# Mutations in a minibinder against an Omphalotaceae FHA domain-containing protein

Target, an FHA domain-containing protein from Omphalotaceae (possibly a single domain of it): MTITLTLTPTQHSLSFTPKSISLRIGEPIVLGRQGIFEDSFKEESPNNGYFSTGFGCLNSVSREHALVWVDHEGKVFIQDLNSSNGTYINGVRLASQQPTPLKMDDVLRLGISLRVDQVDVEMTPVIARVAFGPQSNVGQTSLPNGQAE

Starting design, a 94-residue minibinder: MSEKEKKLLIAFILSVMEGNKNDKEDAYEAFKKLLEMEGITDEETVKKIFEKVYNEILNNPEKYYEKEENGYVYDIKVKSEKVDELIKKYLEEQ

Predicted complex (target, then binder):
């Protein structure tokens, strides 16, 4: 069984291309950021849980921030991985390392907002609306027409 | 100070503020790049200075930055000259 987890940025979130992540039983996915100075294998893509950390787009997300998975009943769970700034569902901070159900239309937040006034840089959390897409073949899903500029 | 140095200094301070193990690794990488811009690349020297600077800032945050909490938003002001003085102090001790 494969369930597509969709994460769509909200208006106060760090900007990211909406995610469509395939969840398979026994294959948990890390949500986190790339390292600030890493040019390694943890690259952002619409199909993984990694968020861009280009120098001008610093964020408060830990490199391994939260874990998401689907169980045998098709229920999706999230677990904070002892992140520095916390994982929140609908404004409520999760207990670290405690599995919590993730449901359609939940608002997921990874991290907190930071403003640094000397360089006019704002570090923003990831804030996403959760949706579950249709169960499909493993791989690419089409982008909705409403995402066209 | 150049814009690149300033951004690296800010990234370093923000990583120190987070204070956990994973963020210390990011702090070290930012610090290493900052010292590379000063022509200092000897790993043992960089690591030794890093530990001193990191611990000083971690234990004395008010000397090096100001943080104001407003809900989940934090306003940060880095005292860049104090951080630069600290780094230069330990460079001169080498």
């Amino acid at each position: 069984m494969t369930i597509t987890l969709t994460l769509t940025p909200t208006q106060h979130s760090l900007s990211f291309t909406p995610k469509s992540i395939s969840l398979r039983i026994g294959e948990p996915i890390v949500l986190g950021r790339q390292g600030i100075f890493e040019d390694s294998f943890k690259e952002e893509s619409p199909n993984n849980g990694y968020f861009s950390t280009g120098f001008g787009c610093l964020n408060s997300v830990s490199r391994e921030h939260a874990l998401v998975w689907v169980d045998h009943e098709g229920k999706v769970f999230i677990q904070d991985l002892n992140s520095s700034n916390g994982t929140y569902i609908n404004g409520v901070r999760l207990a670290s390392q405690q599995p919590t159900p993730l449901k359609m239309d939940d608002v997921l937040r990874l991290g907190i907002s930071l403003r640094v006034d000397q360089v006019d840089v704002e570090m923003t959390p990831v804030i996403a609306r959760v949706a579950f897409g249709p169960q499909s073949n493993v791989g690419q899903t089409s982008l909705p027409n409403g995402q066209a500029e | 100070m150049s814009e690149k140095e300033k951004k690296l200094l800010i990234a370093f301070i923000l990583s120190v503020m987070e204070g956990n193990k994973n963020d210390k690794e990011d702090a070290y990488e930012a610090f290493k790049k900052l010292l590379e811009m000063e022509g200092i690349t000897d790993e043992e020297t960089v690591k030794k200075i890093f530990e001193k600077v990191y611990n000083e800032i971690l234990n004395n945050p008010e000397k090096y930055y100001e943080k104001e909490e407003n809900g989940y938003v934090y306003d940060i002001k880095v005292k860049s000259e104090k951080v630069d003085e600290l780094i230069k102090k330990y460079l001169e001790e080498q």

In the starting model, binder residues 72 to 78 ran alongside target residues S113 to Q118, pairing through backbone hydrogen bonds. The binder's first helix lay against target F37, F55, V116 and M123. Its second helix also covered target F37 and presented three acidic residues, D23, E25 and D26, to the target's loop arginines R33 and R63. All structures, and all gains, losses and neutral effects, were computed rather than measured.

Each mutant was made from, and compared with, the running best, which was initially the starting design. Every mutation was in the binder.

(1) Predicted affinity for the target after D75N was reduced. D75, on the binder's second strand, had formed a salt bridge with target R115. Asparagine kept the shape of the side chain but removed its charge, and the mutant could not be placed reliably on the target. Without a dependable structure, it was unclear whether the salt bridge itself was responsible.

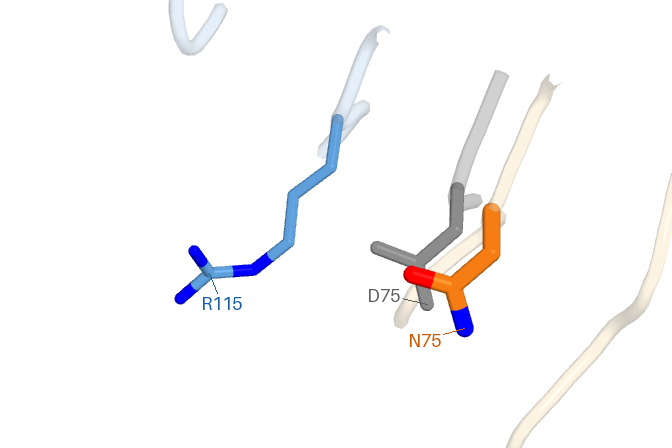
Close-up of D75N beside target R115, with the old side chain in gray, the new one in orange and the target in blue. Throughout, dashed lines are the polar contacts of just the one model drawn; the text goes by what most predictions agree on, which may be fewer bonds.

(2) Per the model, K7F with D75V probably left recognition of the target intact. In the first helix, F7 kept the lysine's contact with target F55 and also reached target L58, while V75 gave up the salt bridge and only grazed target R115. The bridge was thus dispensable in this combination, perhaps because valine suits a strand or because the added packing compensated. Neither mutation was carried forward.

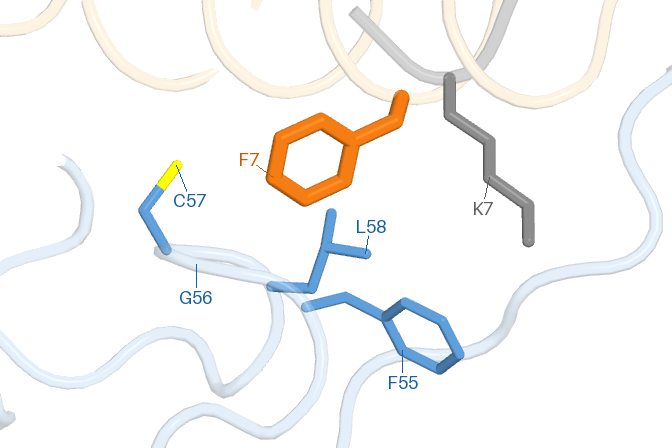
K7F with target F55, G56, C57 and L58.

(3) For D26G, computed binding to the target was lower. D26 had formed salt bridges from the second helix to both R33 and R63 of the target and rested against target I36. The mutant had no well-defined binding mode. Removing the carboxylate from between the arginines was a likely cause, and glycine may also have loosened the helix.

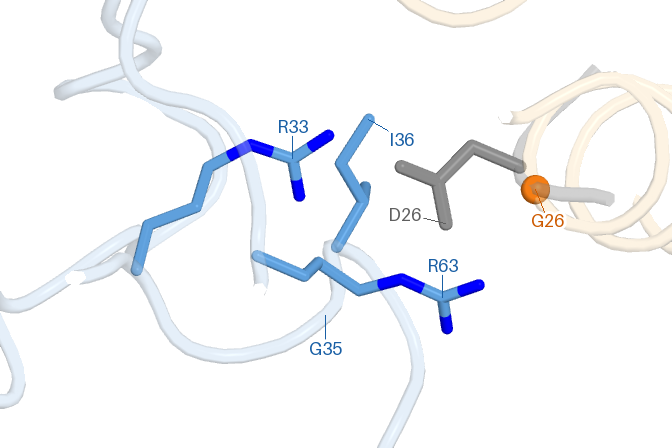
D26G laid onto the earlier pose, with target R33, G35, I36 and R63.

(4) D23F registered as a predicted regression from the running best. The aspartate, early in the second helix, had paired with target R33 and hydrogen-bonded to target S84. No trustworthy complex emerged with phenylalanine, whose bulky, nonpolar ring can make neither interaction and presumably fitted this polar site poorly.

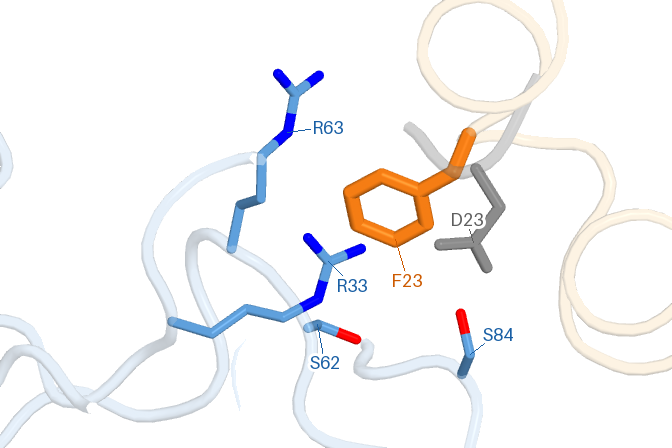
D23F laid onto the earlier pose, with target R33, S62, R63 and S84.

(5) After E25Q and I76T, modelled affinity was reduced. Binder E25 had formed a salt bridge with target R63, while I76 had packed against target L114 and V116 within the strand pairing. The mutations removed a charge from one patch and hydrophobic surface from another, and the binder's position became uncertain. Either or both could have caused the loss.

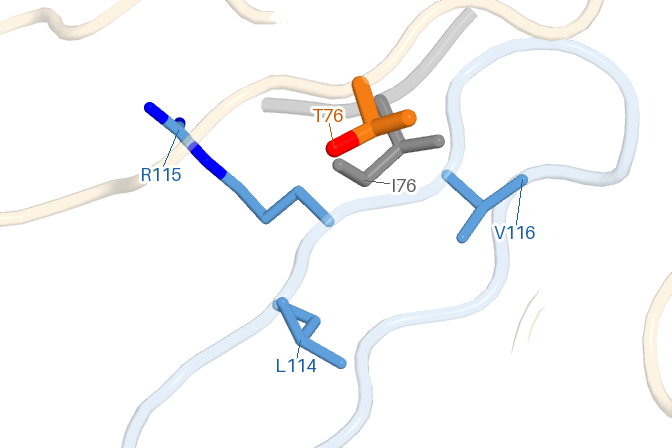
I76T laid onto the earlier pose, with target L114, R115 and V116.

(6) According to the model, K77R probably left recognition unchanged. This strand lysine had only brushed target D117 and Q118, and the arginine was in similarly marginal contact with target D117. Although the binder shifted on the target, exchanging one positive side chain for another at a peripheral position appeared to matter little, and the mutation was not kept.

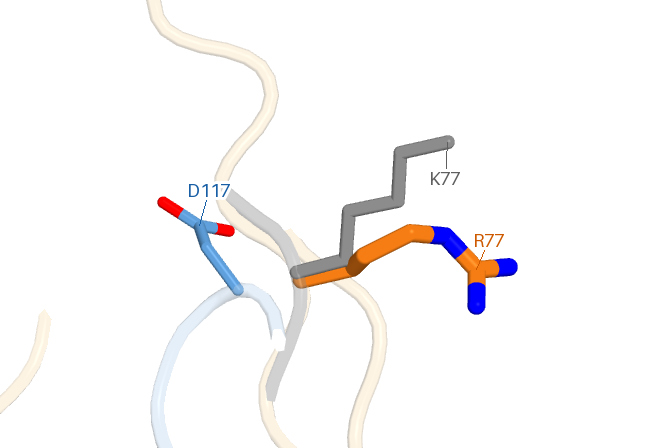
K77R near target D117, with the old binder laid onto the new pose.

(7) For V78S, predicted binding was lower. V78, in the second strand, had hydrogen-bonded to target Q118 through its backbone, and the mutant yielded no reliable arrangement of the two chains. Serine has the same backbone groups, so that contact did not explain the result. The larger, β-branched valine may have helped hold the strand in shape.

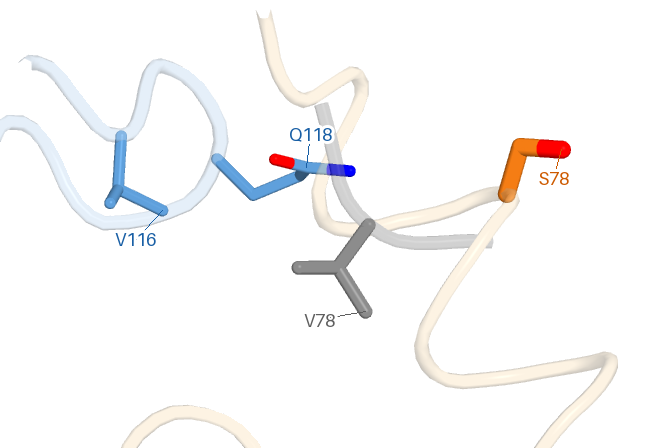
V78S laid onto the earlier pose, with target V116 and Q118.

(8) D26A with K79V was a computed step back from the running best. Alanine removed the carboxylate that had engaged target R33 and R63, whereas K79, in a binder loop, had scarcely met target Q118. The model could not settle on a complex. The mutations were not separated, but the similar result for D26G pointed toward the lost acid, since alanine, unlike glycine, favors a helix.

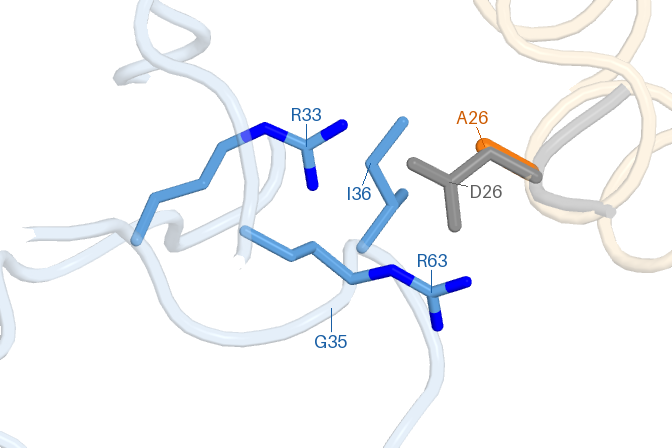
D26A laid onto the earlier pose, with target R33, G35, I36 and R63.

(9) Expected affinity after Y72I was essentially unchanged. The loop tyrosine had lain against target R109 and S113, and isoleucine retained only the backbone hydrogen bond with target S113. The binder shifted, losing the contacts of its D26 with target I36 and its Y74 with target L114. Backbone pairing therefore seemed more important here than the aromatic ring. The starting design remained the running best.

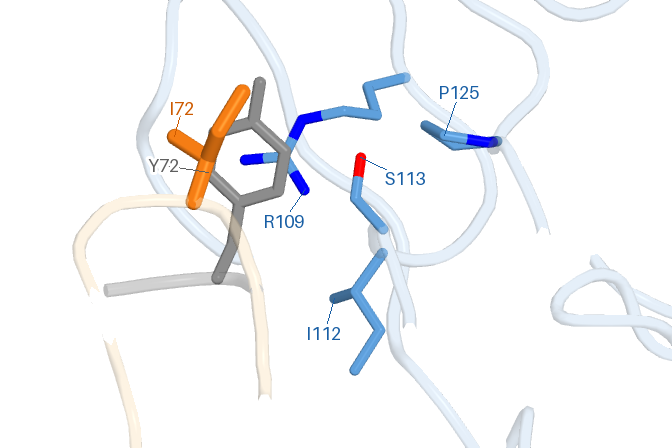
Y72I with target R109, I112, S113 and P125.

(10) Per the model, L8M with D23E probably impaired recognition of the target. Binder L8 had packed against target F37, and D23 had engaged target R33 and S84. Both mutations preserved chemical character while lengthening the side chain, yet no dependable complex was obtained. Geometry may have mattered at one or both positions, but this mutant could not show which.

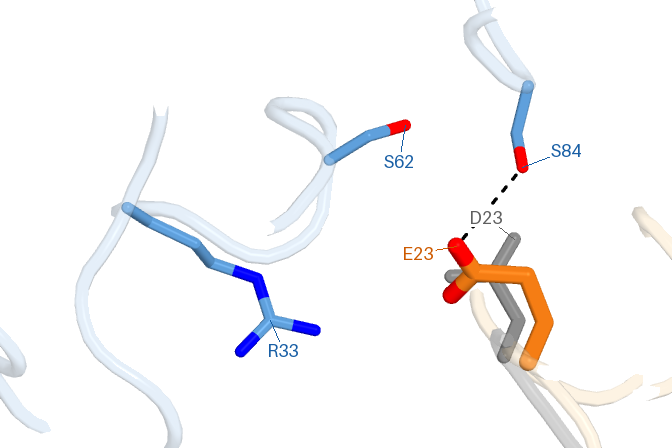
D23E with target R33, S62 and S84.

(11) For V16R with K77Q, predicted binding was far higher. V16, in the first helix, had made no consistent target contact. R16 hydrogen-bonded to the backbone of target N59 and, through its own backbone, to target S84, despite lying near the like charge of target R33. Q77, like the lysine before it, only skimmed target D117 and Q118. The binder also shifted: its A11 met target V116, its F12 met target I36 and its N20 bonded to the backbone of target E64, while its I10 and L14 left target V116 and M123, respectively. The contacts suggested that the long arginine anchored the helix to the target's loops, although neither mutation was tested alone. Both were carried forward.

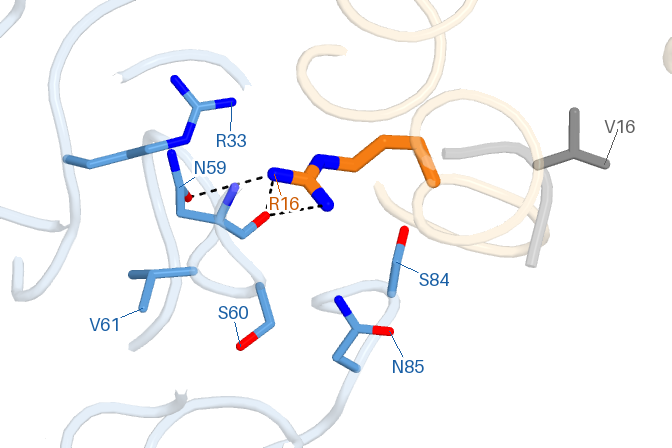
V16R with target R33, N59, S60, V61, S84 and N85, the old binder laid onto the new pose.

(12) E18G was a predicted improvement on the running best. In the loop after the first helix, the glutamate had made only glancing contact with target N82 and S84, and glycine merely grazed the former. Elsewhere, binder S15 gained a backbone hydrogen bond to target S84 and binder Y72 reached target H12, while binder F12 left target I36 and binder D23 lost a hydrogen bond to target S84. The benefit was probably indirect, as glycine allows turns that other residues disfavor. The mutation was kept.

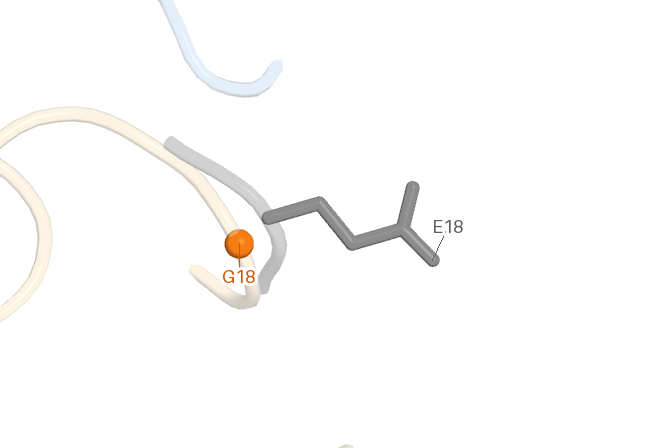
E18G, with no target residue close enough to be drawn.

(13) Modelled affinity after G19T was sharply reduced. G19 had sat at the margin of target N82, S83 and S84, and threonine made little contact itself. Its neighbor N20, however, lost its bond to the backbone of target E64 and exchanged its backbone pairing with target N82 for a different hydrogen bond there. Binder S15 lost its bond to target S84, although binder D23 regained one. A branched side chain probably distorted a loop that depended on glycine's flexibility.

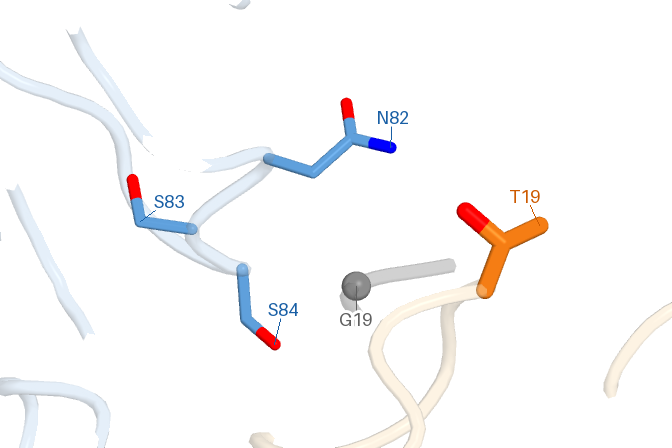
G19T with target N82, S83 and S84.

(14) In the model, D26E probably weakened recognition. Aspartate had bridged target R33 and R63, whereas glutamate held only R33. Binder R16 also lost its packing against target S60 and binder D75 its salt bridge with target R115, while binder D23 gained a hydrogen bond to target S84. Together with the glycine and alanine mutants, this suggested that position 26 needed both a negative charge and aspartate's shorter reach.

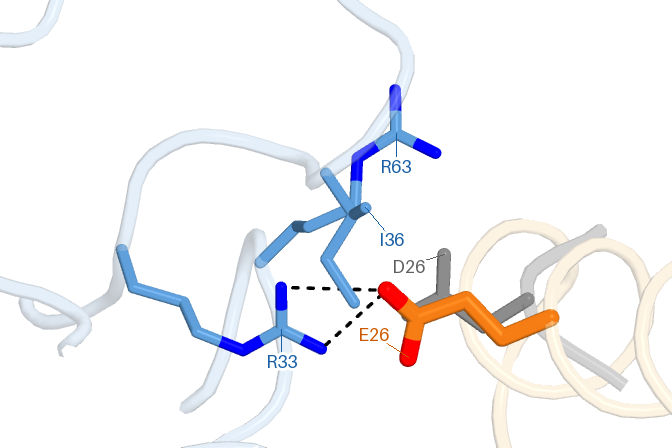
D26E with target R33, I36 and R63.

(15) For K7L, computed binding was higher. In the running best, K7 had formed a salt bridge with target D117. Leucine instead packed against target Q118 and V119, and binder K4 and L8 gained contacts with target V119 and V121, respectively. Binder F12 left target M123, and binder D75 lost its salt bridge with target R115. Broader nonpolar contact along the first helix apparently outweighed the lost charge pairs, and the mutant became the running best.

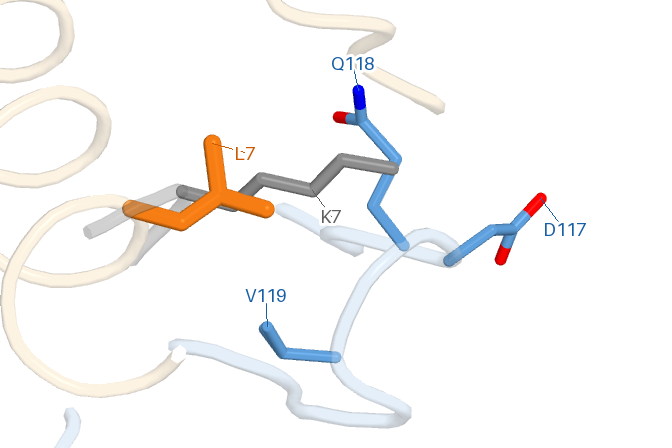
K7L with target D117, Q118 and V119.

(16) V78A was a modelled regression from the running best. The backbone hydrogen bond to target Q118 gave way to backbone pairing with target R115 and D117, and binder R16 gained a bond to the backbone of target V61. These contacts did not by themselves explain the decline. As with V78S, a smaller residue with less preference for a strand may have held this segment less well.

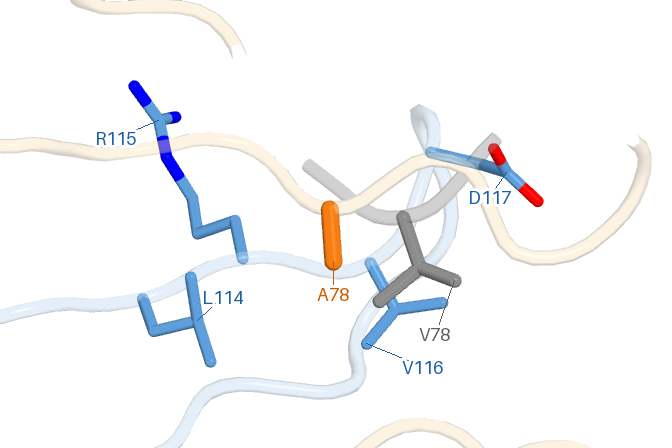
V78A with target L114, R115, V116 and D117, the old binder laid onto the new pose.

(17) Predicted affinity after D23E, this time alone, was greatly reduced. Aspartate had hydrogen-bonded to target S62 and the backbone of target S84, and glutamate kept those bonds while adding contact with both serines. A backbone hydrogen bond to target S84 passed from binder S15 to R16, and binder F12 and I76 gained packing against target C57 and V116, respectively. The contacts offered no clear reason for so large a loss, though the longer side chain may have crowded the site.

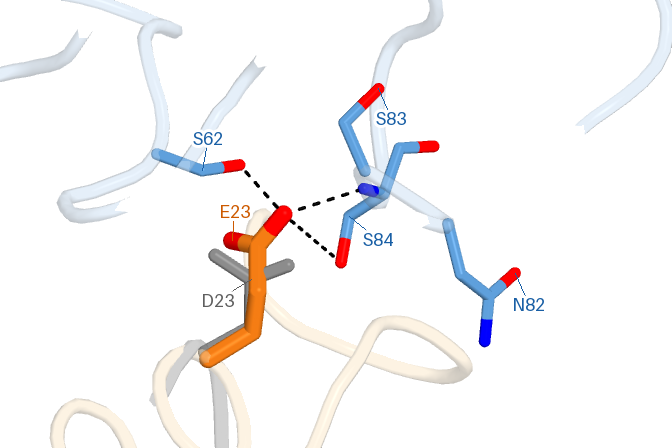
D23E with target S62, N82, S83 and S84.

(18) Per the model, A11T probably left recognition intact. Alanine and threonine both packed against target V116 from the first helix, suggesting room for a slightly larger side chain. Binder Y72 gained contact with target P125 and binder D75 recovered its salt bridge with target R115, without evident benefit. The mutation was not kept.

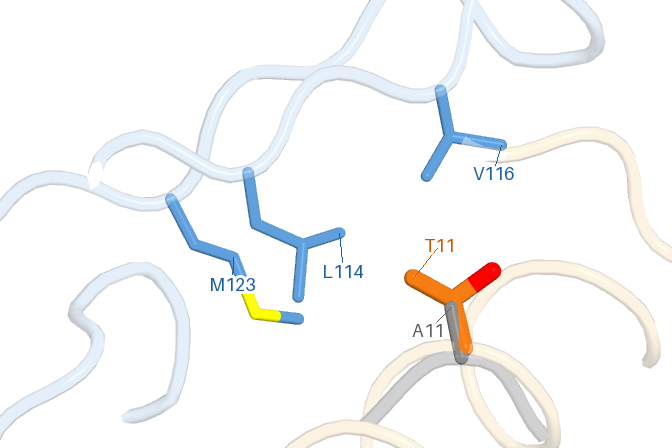
A11T with target L114, V116 and M123.

The best design overall was mutant 15, which carried K7L, V16R, E18G and K77Q. It was predicted to bind far better than the starting design, and its interface was modelled with confidence.

Final sequence: MSEKEKLLLIAFILSRMGGNKNDKEDAYEAFKKLLEMEGITDEETVKKIFEKVYNEILNNPEKYYEKEENGYVYDIQVKSEKVDELIKKYLEEQ

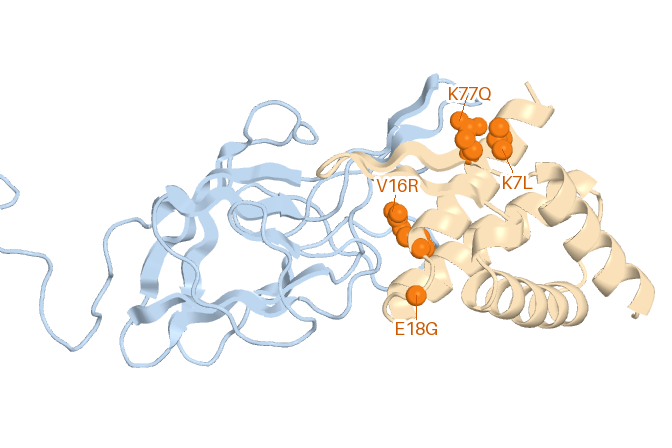
The whole final complex, with the target in pale blue, the binder in pale orange and the side chains that differ from the start as orange spheres.

Against this target, the predictions favored an acidic helix facing the target's arginine- and serine-bearing loops. Binder D26 bridged target R33 and R63, with binder E25 also engaging R63, and binder D23 hydrogen-bonded to target S62 and S84. Positions 23 and 26 both preferred aspartate, even over glutamate. Next to this helix, the favored binder had glycines at 18 and 19, which appeared to position its S15 and N20 against the target's L81 to N85 loop. It also had an arginine at 16, introduced together with glutamine at 77, reaching the backbone of target N59.

On the other side of the site, the predictions favored binder residues 72 to 78 pairing through their backbone with target S113 to Q118, with valine at 78. Nonpolar residues of the first helix, L7, L8 and A11, covered target V116, V119 and V121. Binder positions 11, 72 and 77 tolerated the alternatives tried, and the salt bridge from position 75 appeared optional, although asparagine there was disfavored. The changes the predictions argued against most were lengthening the acid at 23 and putting threonine in place of glycine at 19, followed by an aromatic ring at 23, removing or lengthening the acid at 26, and shrinking the valine at 78.